# Design review: an antibody Fv against a Kazal-like domain

The target is a Kazal-like domain-containing protein from Anas.

Target sequence: EPDGAADQGTEANCGNYDLRKGCTKIFDPICGTDDVLYSNECLLCSQNLQRHTNVRIKYRGKCQNPSPRSNPAQN

Starting Fv: VH: QVQLVQSGAEVKKPGSSVKVSCRASGGTFSNYEFSWVRQAPGQGLEWMGGIVPMFGEAHYAQKFQGRVTITADASTSTAYMELSSLRSEDTAVYYCARKPILLKGKPYDYDDYGVYWGQGTLVTVSS VL: AIRMTQSPSSVSASVGDRVTITCRASQSVGFYLAWYQQKPGKAPKLLIYSADTLESGVPSRFSGSGSGTDFTLTISSLQPEDFATYYCQQDLFYPLTFGPGTKVDIK

Structure prediction before any mutation:
């Protein structure tokens, strides 16, 4: 388990992206503080904007214990 | 030999749903991108969405957001596309395609970098 | 979404002709541009990926060029089996998008 600083996460650099133009599909994984795998930082930023959430970067890389995404089959 | 075999043609009434399957064989499944592309009679190709099964996240064209669900079942090596609230303009051939994923930096190390398409599934929506 | 356009929408040509098709993206897609060939009743077939790289088994008379927003597919000497519709597709941004297609017909 990450230490306490990892629990708070790090603010993504969302200003680097023009979210209105979309995100690339390049896989460069981020594990969010929600324990959801995001394919890249842009996609984490995009989901926060779309869903009005504040998921932060828990760490870069794939999640070790990922939660299901908003896939309905995970209920 | 990689092969994508889709479920058979369907005739549907407006307002109903259709679920098309795409079974992959002859290669690995979870580490590729599976896209769904449709083509209405006499029209061009239209990307609907896609999924990488190992990532679990599906992505959709805005036109289909809210009506389409794309899923993958690694235990059967099968991708699915379900389109709801069907209309006559949804009459089309629906294709699945498998292609390599796009990584930052070094490419993914595959035994097979080919792009493969299913045979297509005709969905006819008529009253 | 990135809008893709193609020119011309159709072309009538003879065996042996040089055919050039252009594709334009509404914003830069780098080199992440594919070309597909489709014959009636068949699934599309990949010809060119990464803007200029021939897919395995594709004849060398096909070539691609360009980057960013402007791309070209060239058939140096048209063969009878090349009469088909050709689509470009950007493969960098979600949602992925196809051009509207260019039909190459017998003159």

The site centres on the target loop from G22 to D28, flanked by K21, L37, S39, L43 and R69. Heavy CDR-H3 and light CDR-L3 form backbone hydrogen bonds with this loop, and several charged antibody residues surround target K25.

Residues labelled heavy or light are the antibody's, numbered sequentially along each chain, and all others are the target's. Every structure and every gain, loss or tie here is computed, not measured. Each candidate is compared with the parent sequence, the best design up to that point.

## 1. Heavy 103

The edit is L to V at heavy position 103, where leucine packs against F27. The variant is predicted to engage the target about as strongly as the parent does. Valine only grazes I26 and F27, suggesting that leucine's extra reach adds little. The parent stays.

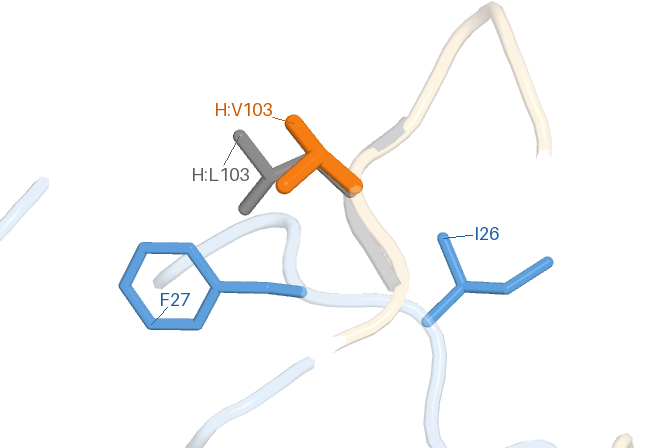
L to V at heavy 103 beside I26 and F27, with the old side chain gray, the new one orange and target residues blue. In every panel, a dashed line is a polar contact in that particular model; only those that persist from model to model count as bonds in the text.

## 2. Heavy 103 and light 93

L to V at heavy position 103, against F27, is paired with F to D at light position 93, which rests on C23 and T24. With both, the Fv is expected to bind far less tightly, and no reliable pose emerges. Since valine alone is neutral, aspartate is the likely cause, putting a charge where a nonpolar ring covered the loop.

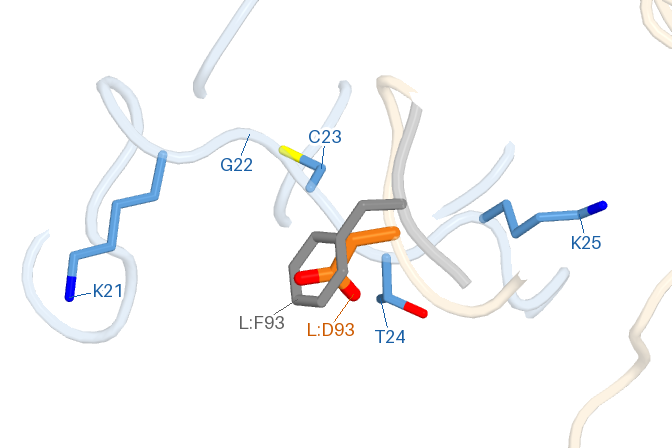
F to D at light 93, with target residues K21 through K25.

## 3. Heavy 102

The edit is L to P at heavy position 102. Leucine packs against K25 and I26, and its backbone hydrogen-bonds to that of F27. The computed call: worse. The pose is too uncertain to show why, though proline both shortens the side chain and constrains the backbone.

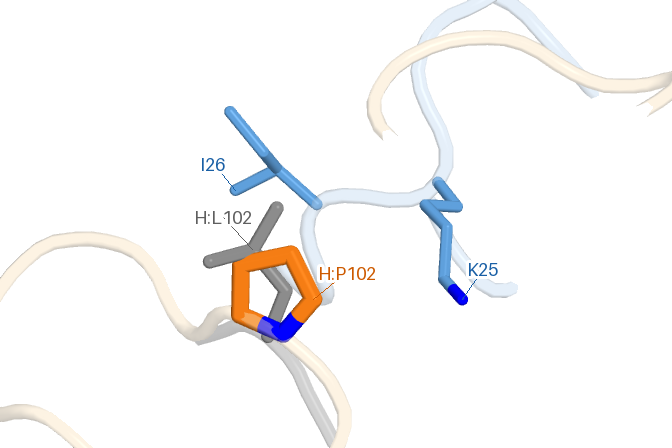
L to P at heavy 102, next to K25 and I26.

## 4. Light 91

The edit is D to E at light position 91, where aspartate forms a salt bridge with K25. Checked in silico, it looks like a downgrade. Glutamate hardly reaches K25, and heavy K99 no longer lies near that lysine. The charge is unchanged, so the extra methylene probably misplaces the carboxylate.

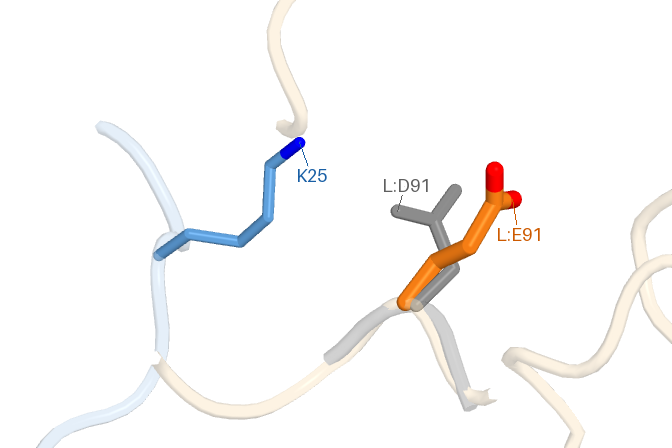
D to E at light 91, with K25.

## 5. Heavy 33

The edit is E to Q at heavy position 33, the other salt-bridge partner of K25. The variant is predicted to engage the target less strongly than the parent does. Glutamine still hydrogen-bonds to K25 and is nearly the same shape, so the missing charge is the likely cost.

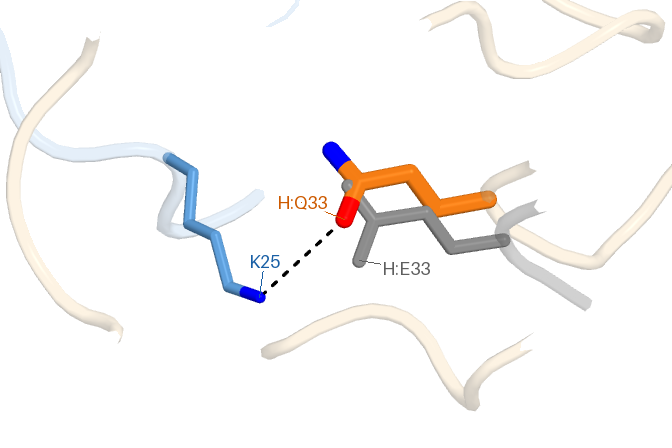
E to Q at heavy 33, with K25.

## 6. Light 91

The edit is D to Q at light position 91, replacing an acid paired with K25. In the model, the Fv appears to bind far less tightly, and its placement becomes unreliable. Glutamine has glutamate's extra length and lacks the charge too, which may explain the larger loss.

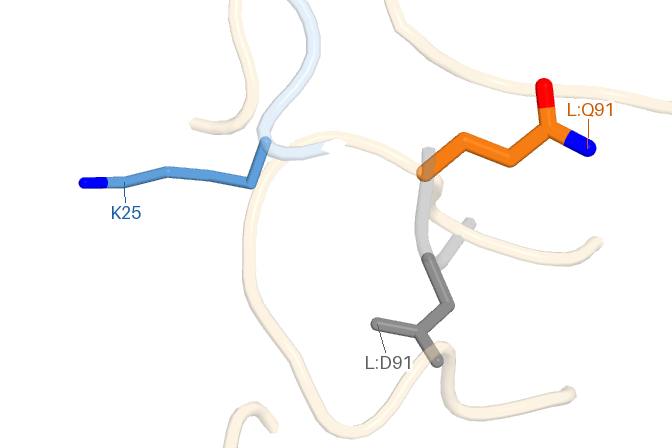
D to Q at light 91, with K25.

## 7. Heavy 102

The edit is L to V at heavy position 102, which touches K25, I26 and the F27 backbone. The predicted call: worse. Valine keeps all those contacts, so they do not explain the loss. Its shorter, beta-branched shape may fit less well. The starting design remains the parent.

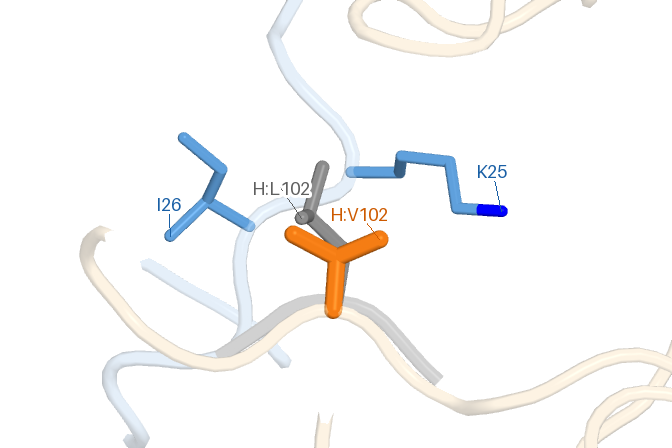
L to V at heavy 102, beside K25 and I26.

## 8. Heavy 103 and light 92

The edits are L to I at heavy position 103, against F27, and L to I at light position 92, which packs on T24 and I26 and pairs with the K25 backbone. In silico, this looks like a large upgrade, and it becomes the parent sequence.

Both isoleucines keep the old contacts. Light D91 adds a backbone hydrogen bond to K25 and light Y94 gains contact with T24, while heavy L102 comes away from K25. Beta branching may seat the loops better, but neither edit can be credited separately.

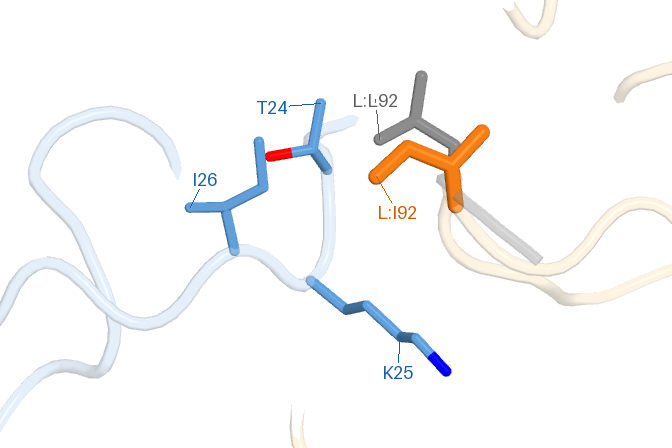
L to I at light 92, along T24, K25 and I26.

## 9. Heavy 102

L to P at heavy position 102 is tried on the new parent, where leucine touches I26 and the F27 backbone. The variant is predicted to engage less strongly. Proline keeps both contacts and adds K25, but heavy K104 loses I26 and light Y94 loses T24. The cost may lie in this disturbed neighbouring packing.

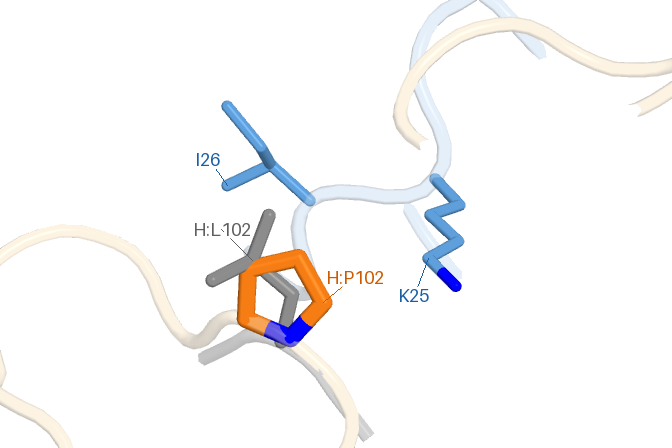
L to P at heavy 102, with K25 and I26.

## 10. Heavy 55

The edit is F to V at heavy position 55, where the ring lies against F27 and L37. With valine, the modelled Fv appears to bind more tightly, and the edit is carried forward.

Valine keeps both contacts and gains a backbone hydrogen bond to R69, while heavy M54 and heavy I101 now pack against F27. Removing bulk plausibly lets these neighbours close around the target's ring.

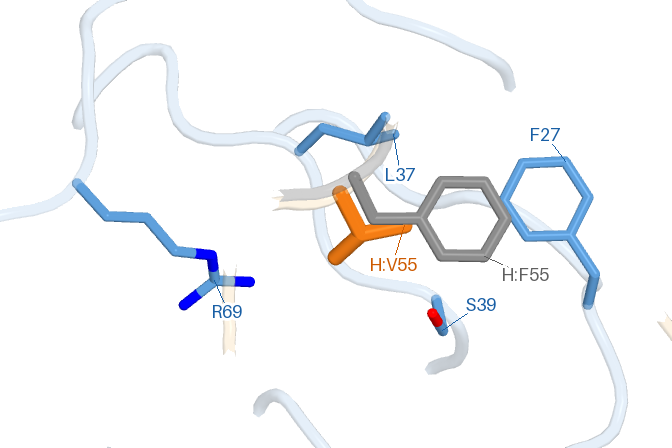
F to V at heavy 55, among F27, L37, S39 and R69.

## 11. Light 27 and light 91

Q to K at light position 27, which brushes K21, accompanies D to E at light position 91, which holds K25 through a salt bridge and a backbone hydrogen bond. The computed call: far worse.

The new lysine packs against K21, a like charge. Glutamate loses both bonds to K25, and heavy Y108 loses its own hydrogen bond to that residue. This echoes candidate 4, though the lysine's share of the loss is unknown.

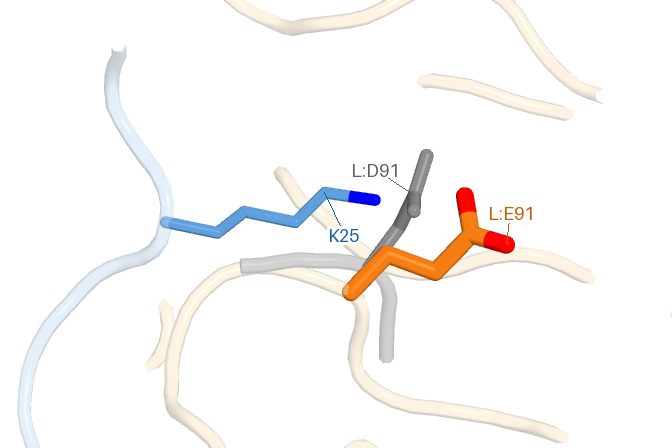
D to E at light 91, near K25.

## 12. Heavy 57

The edit is E to G at heavy position 57, which packs against R69 and forms a salt bridge with it. Checked in silico, it looks like a wash, so the parent stays. Glycine scarcely meets R69, and the pose shifts. The bridge may contribute little, or the shift may compensate for it.

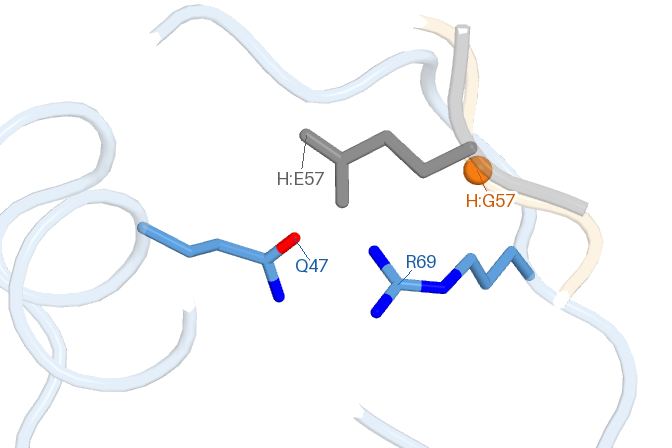
E to G at heavy 57, with Q47 and R69.

## 13. Heavy 99 and heavy 102

The edits are K to E at heavy position 99, a like charge near K25, and L to P at heavy position 102, against I26 and the F27 backbone. The variant is predicted to engage about as strongly as the parent, and is not adopted.

Glutamate forms a salt bridge with K25, but light D91 loses its own. Proline keeps leucine's contacts and adds K25. The contacts do not explain why its earlier penalty is absent.

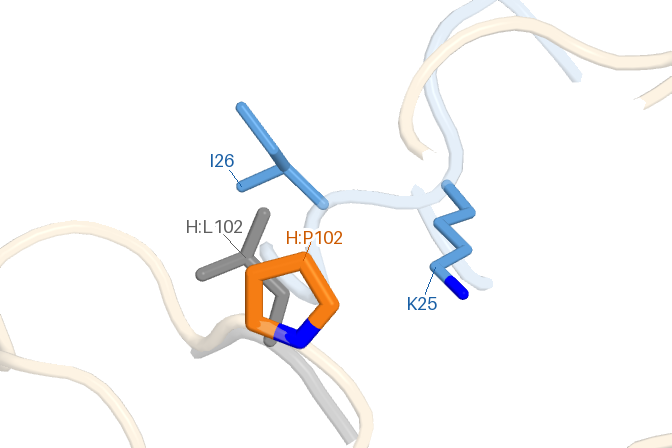
L to P at heavy 102, alongside K25 and I26.

## 14. Heavy 102 and light 94

L to F at heavy position 102, against I26 and the F27 backbone, comes with Y to N at light position 94. That tyrosine spans T24, K25 and L43 and pairs with the C23 backbone. The Fv is expected to bind far less tightly, and no dependable pose is found. Crowding by phenylalanine, loss of tyrosine's broad surface, or both could be responsible.

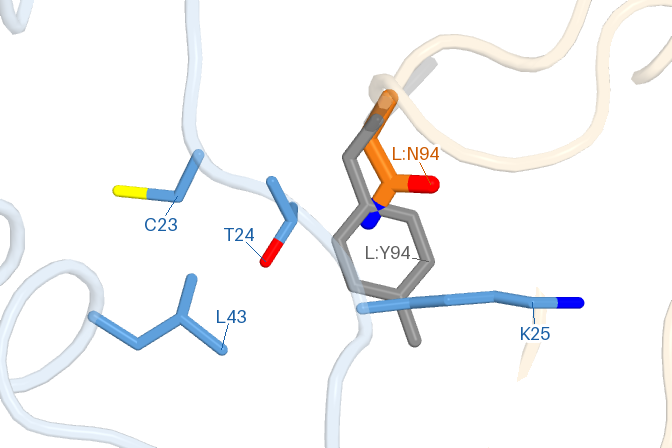
Y to N at light 94, laid onto the parent's pose, with C23, T24, K25 and L43.

## 15. Light 91

The edit is D to G at light position 91, which has a salt bridge and a backbone hydrogen bond to K25. The predicted call: worse. Both bonds disappear, as do the contacts of heavy Y108 with K25 and light Y94 with T24. Together with the glutamate and glutamine results, this suggests the position needs aspartate's length and charge.

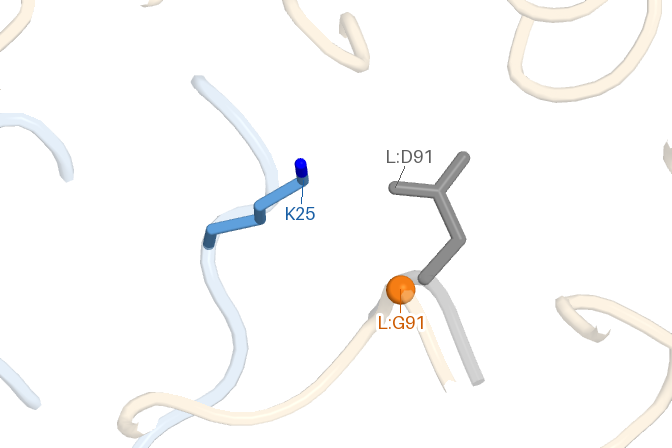
D to G at light 91, with K25.

## 16. Heavy 54 and heavy 102

The edits are M to L at heavy position 54, against F27 and K62, and L to I at heavy position 102, against I26 and the F27 backbone. In silico, the pair looks like a downgrade. Heavy L54 loses K62, heavy I102 trades I26 for K25, and heavy Y108 loses its hydrogen bond to K25. Either change of shape could be the cause.

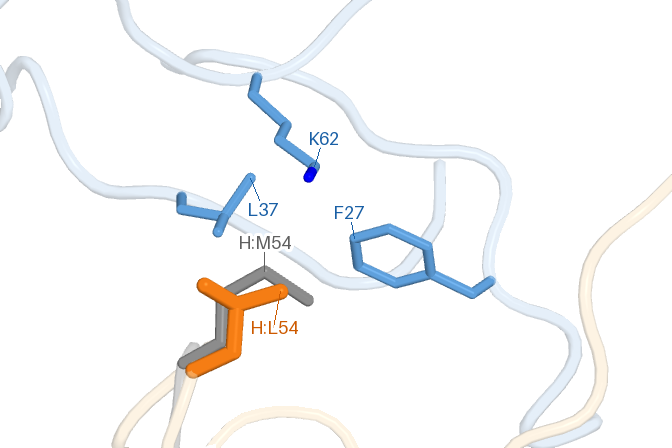
M to L at heavy 54, with F27, L37 and K62.

## 17. Heavy 99

The edit is K to E at heavy position 99 alone, reversing the positive charge near K25. The variant is predicted to engage about as strongly as the parent, which is retained. Glutamate bridges to K25, while light D91 loses its bridge and light Y94 loses T24. The new acid seems to replace an existing partner, giving no net gain.

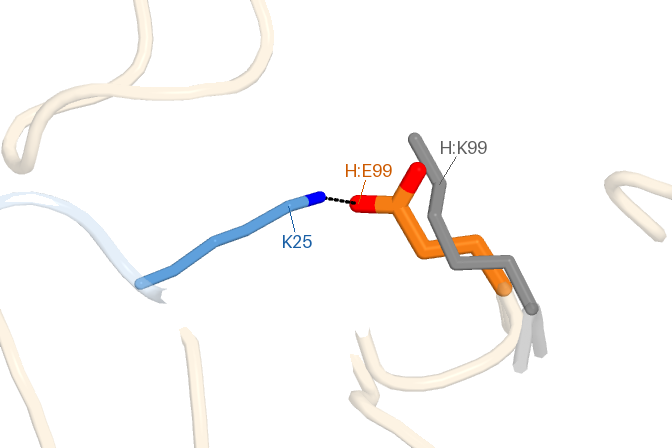
K to E at heavy 99, with K25.

## The best design

The best design is candidate 10, carrying L to I at heavy 103, L to I at light 92 and F to V at heavy 55. It is predicted to bind far better than the start, with moderate confidence in the modelled interface.

Final Fv: VH: QVQLVQSGAEVKKPGSSVKVSCRASGGTFSNYEFSWVRQAPGQGLEWMGGIVPMVGEAHYAQKFQGRVTITADASTSTAYMELSSLRSEDTAVYYCARKPILIKGKPYDYDDYGVYWGQGTLVTVSS VL: AIRMTQSPSSVSASVGDRVTITCRASQSVGFYLAWYQQKPGKAPKLLIYSADTLESGVPSRFSGSGSGTDFTLTISSLQPEDFATYYCQQDIFYPLTFGPGTKVDIK

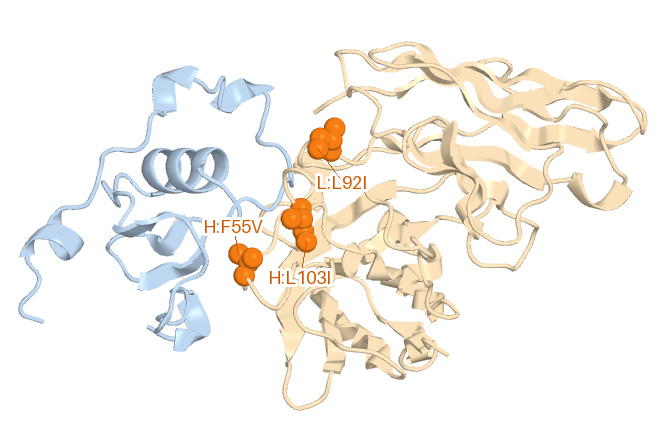
The whole final complex, with the target pale blue, the Fv pale orange and side chains that differ from the start as orange spheres.

## What this target wants

At K25, the predictions favor two acids: glutamate at heavy 33 and the shorter aspartate at light 91. Avoid neutralizing either or lengthening light 91. Another acid at heavy 99 brings no predicted benefit.

Along C23 to F27, they favor backbone pairing from light 92, light 94, heavy 102 and heavy K104, which also forms a salt bridge with D28. Keep leucine at heavy 102, where no replacement helps. The aromatics at light 93 and 94 are also best retained, with aspartate at 93 especially suspect, although both were changed only in paired edits.

Around T24, I26, F27 and L37, the predicted gains come from beta-branched hydrophobic side chains: valine at heavy 55, and isoleucines at light 92 and heavy 103 as a pair. The salt bridge from heavy 57 to R69 appears dispensable.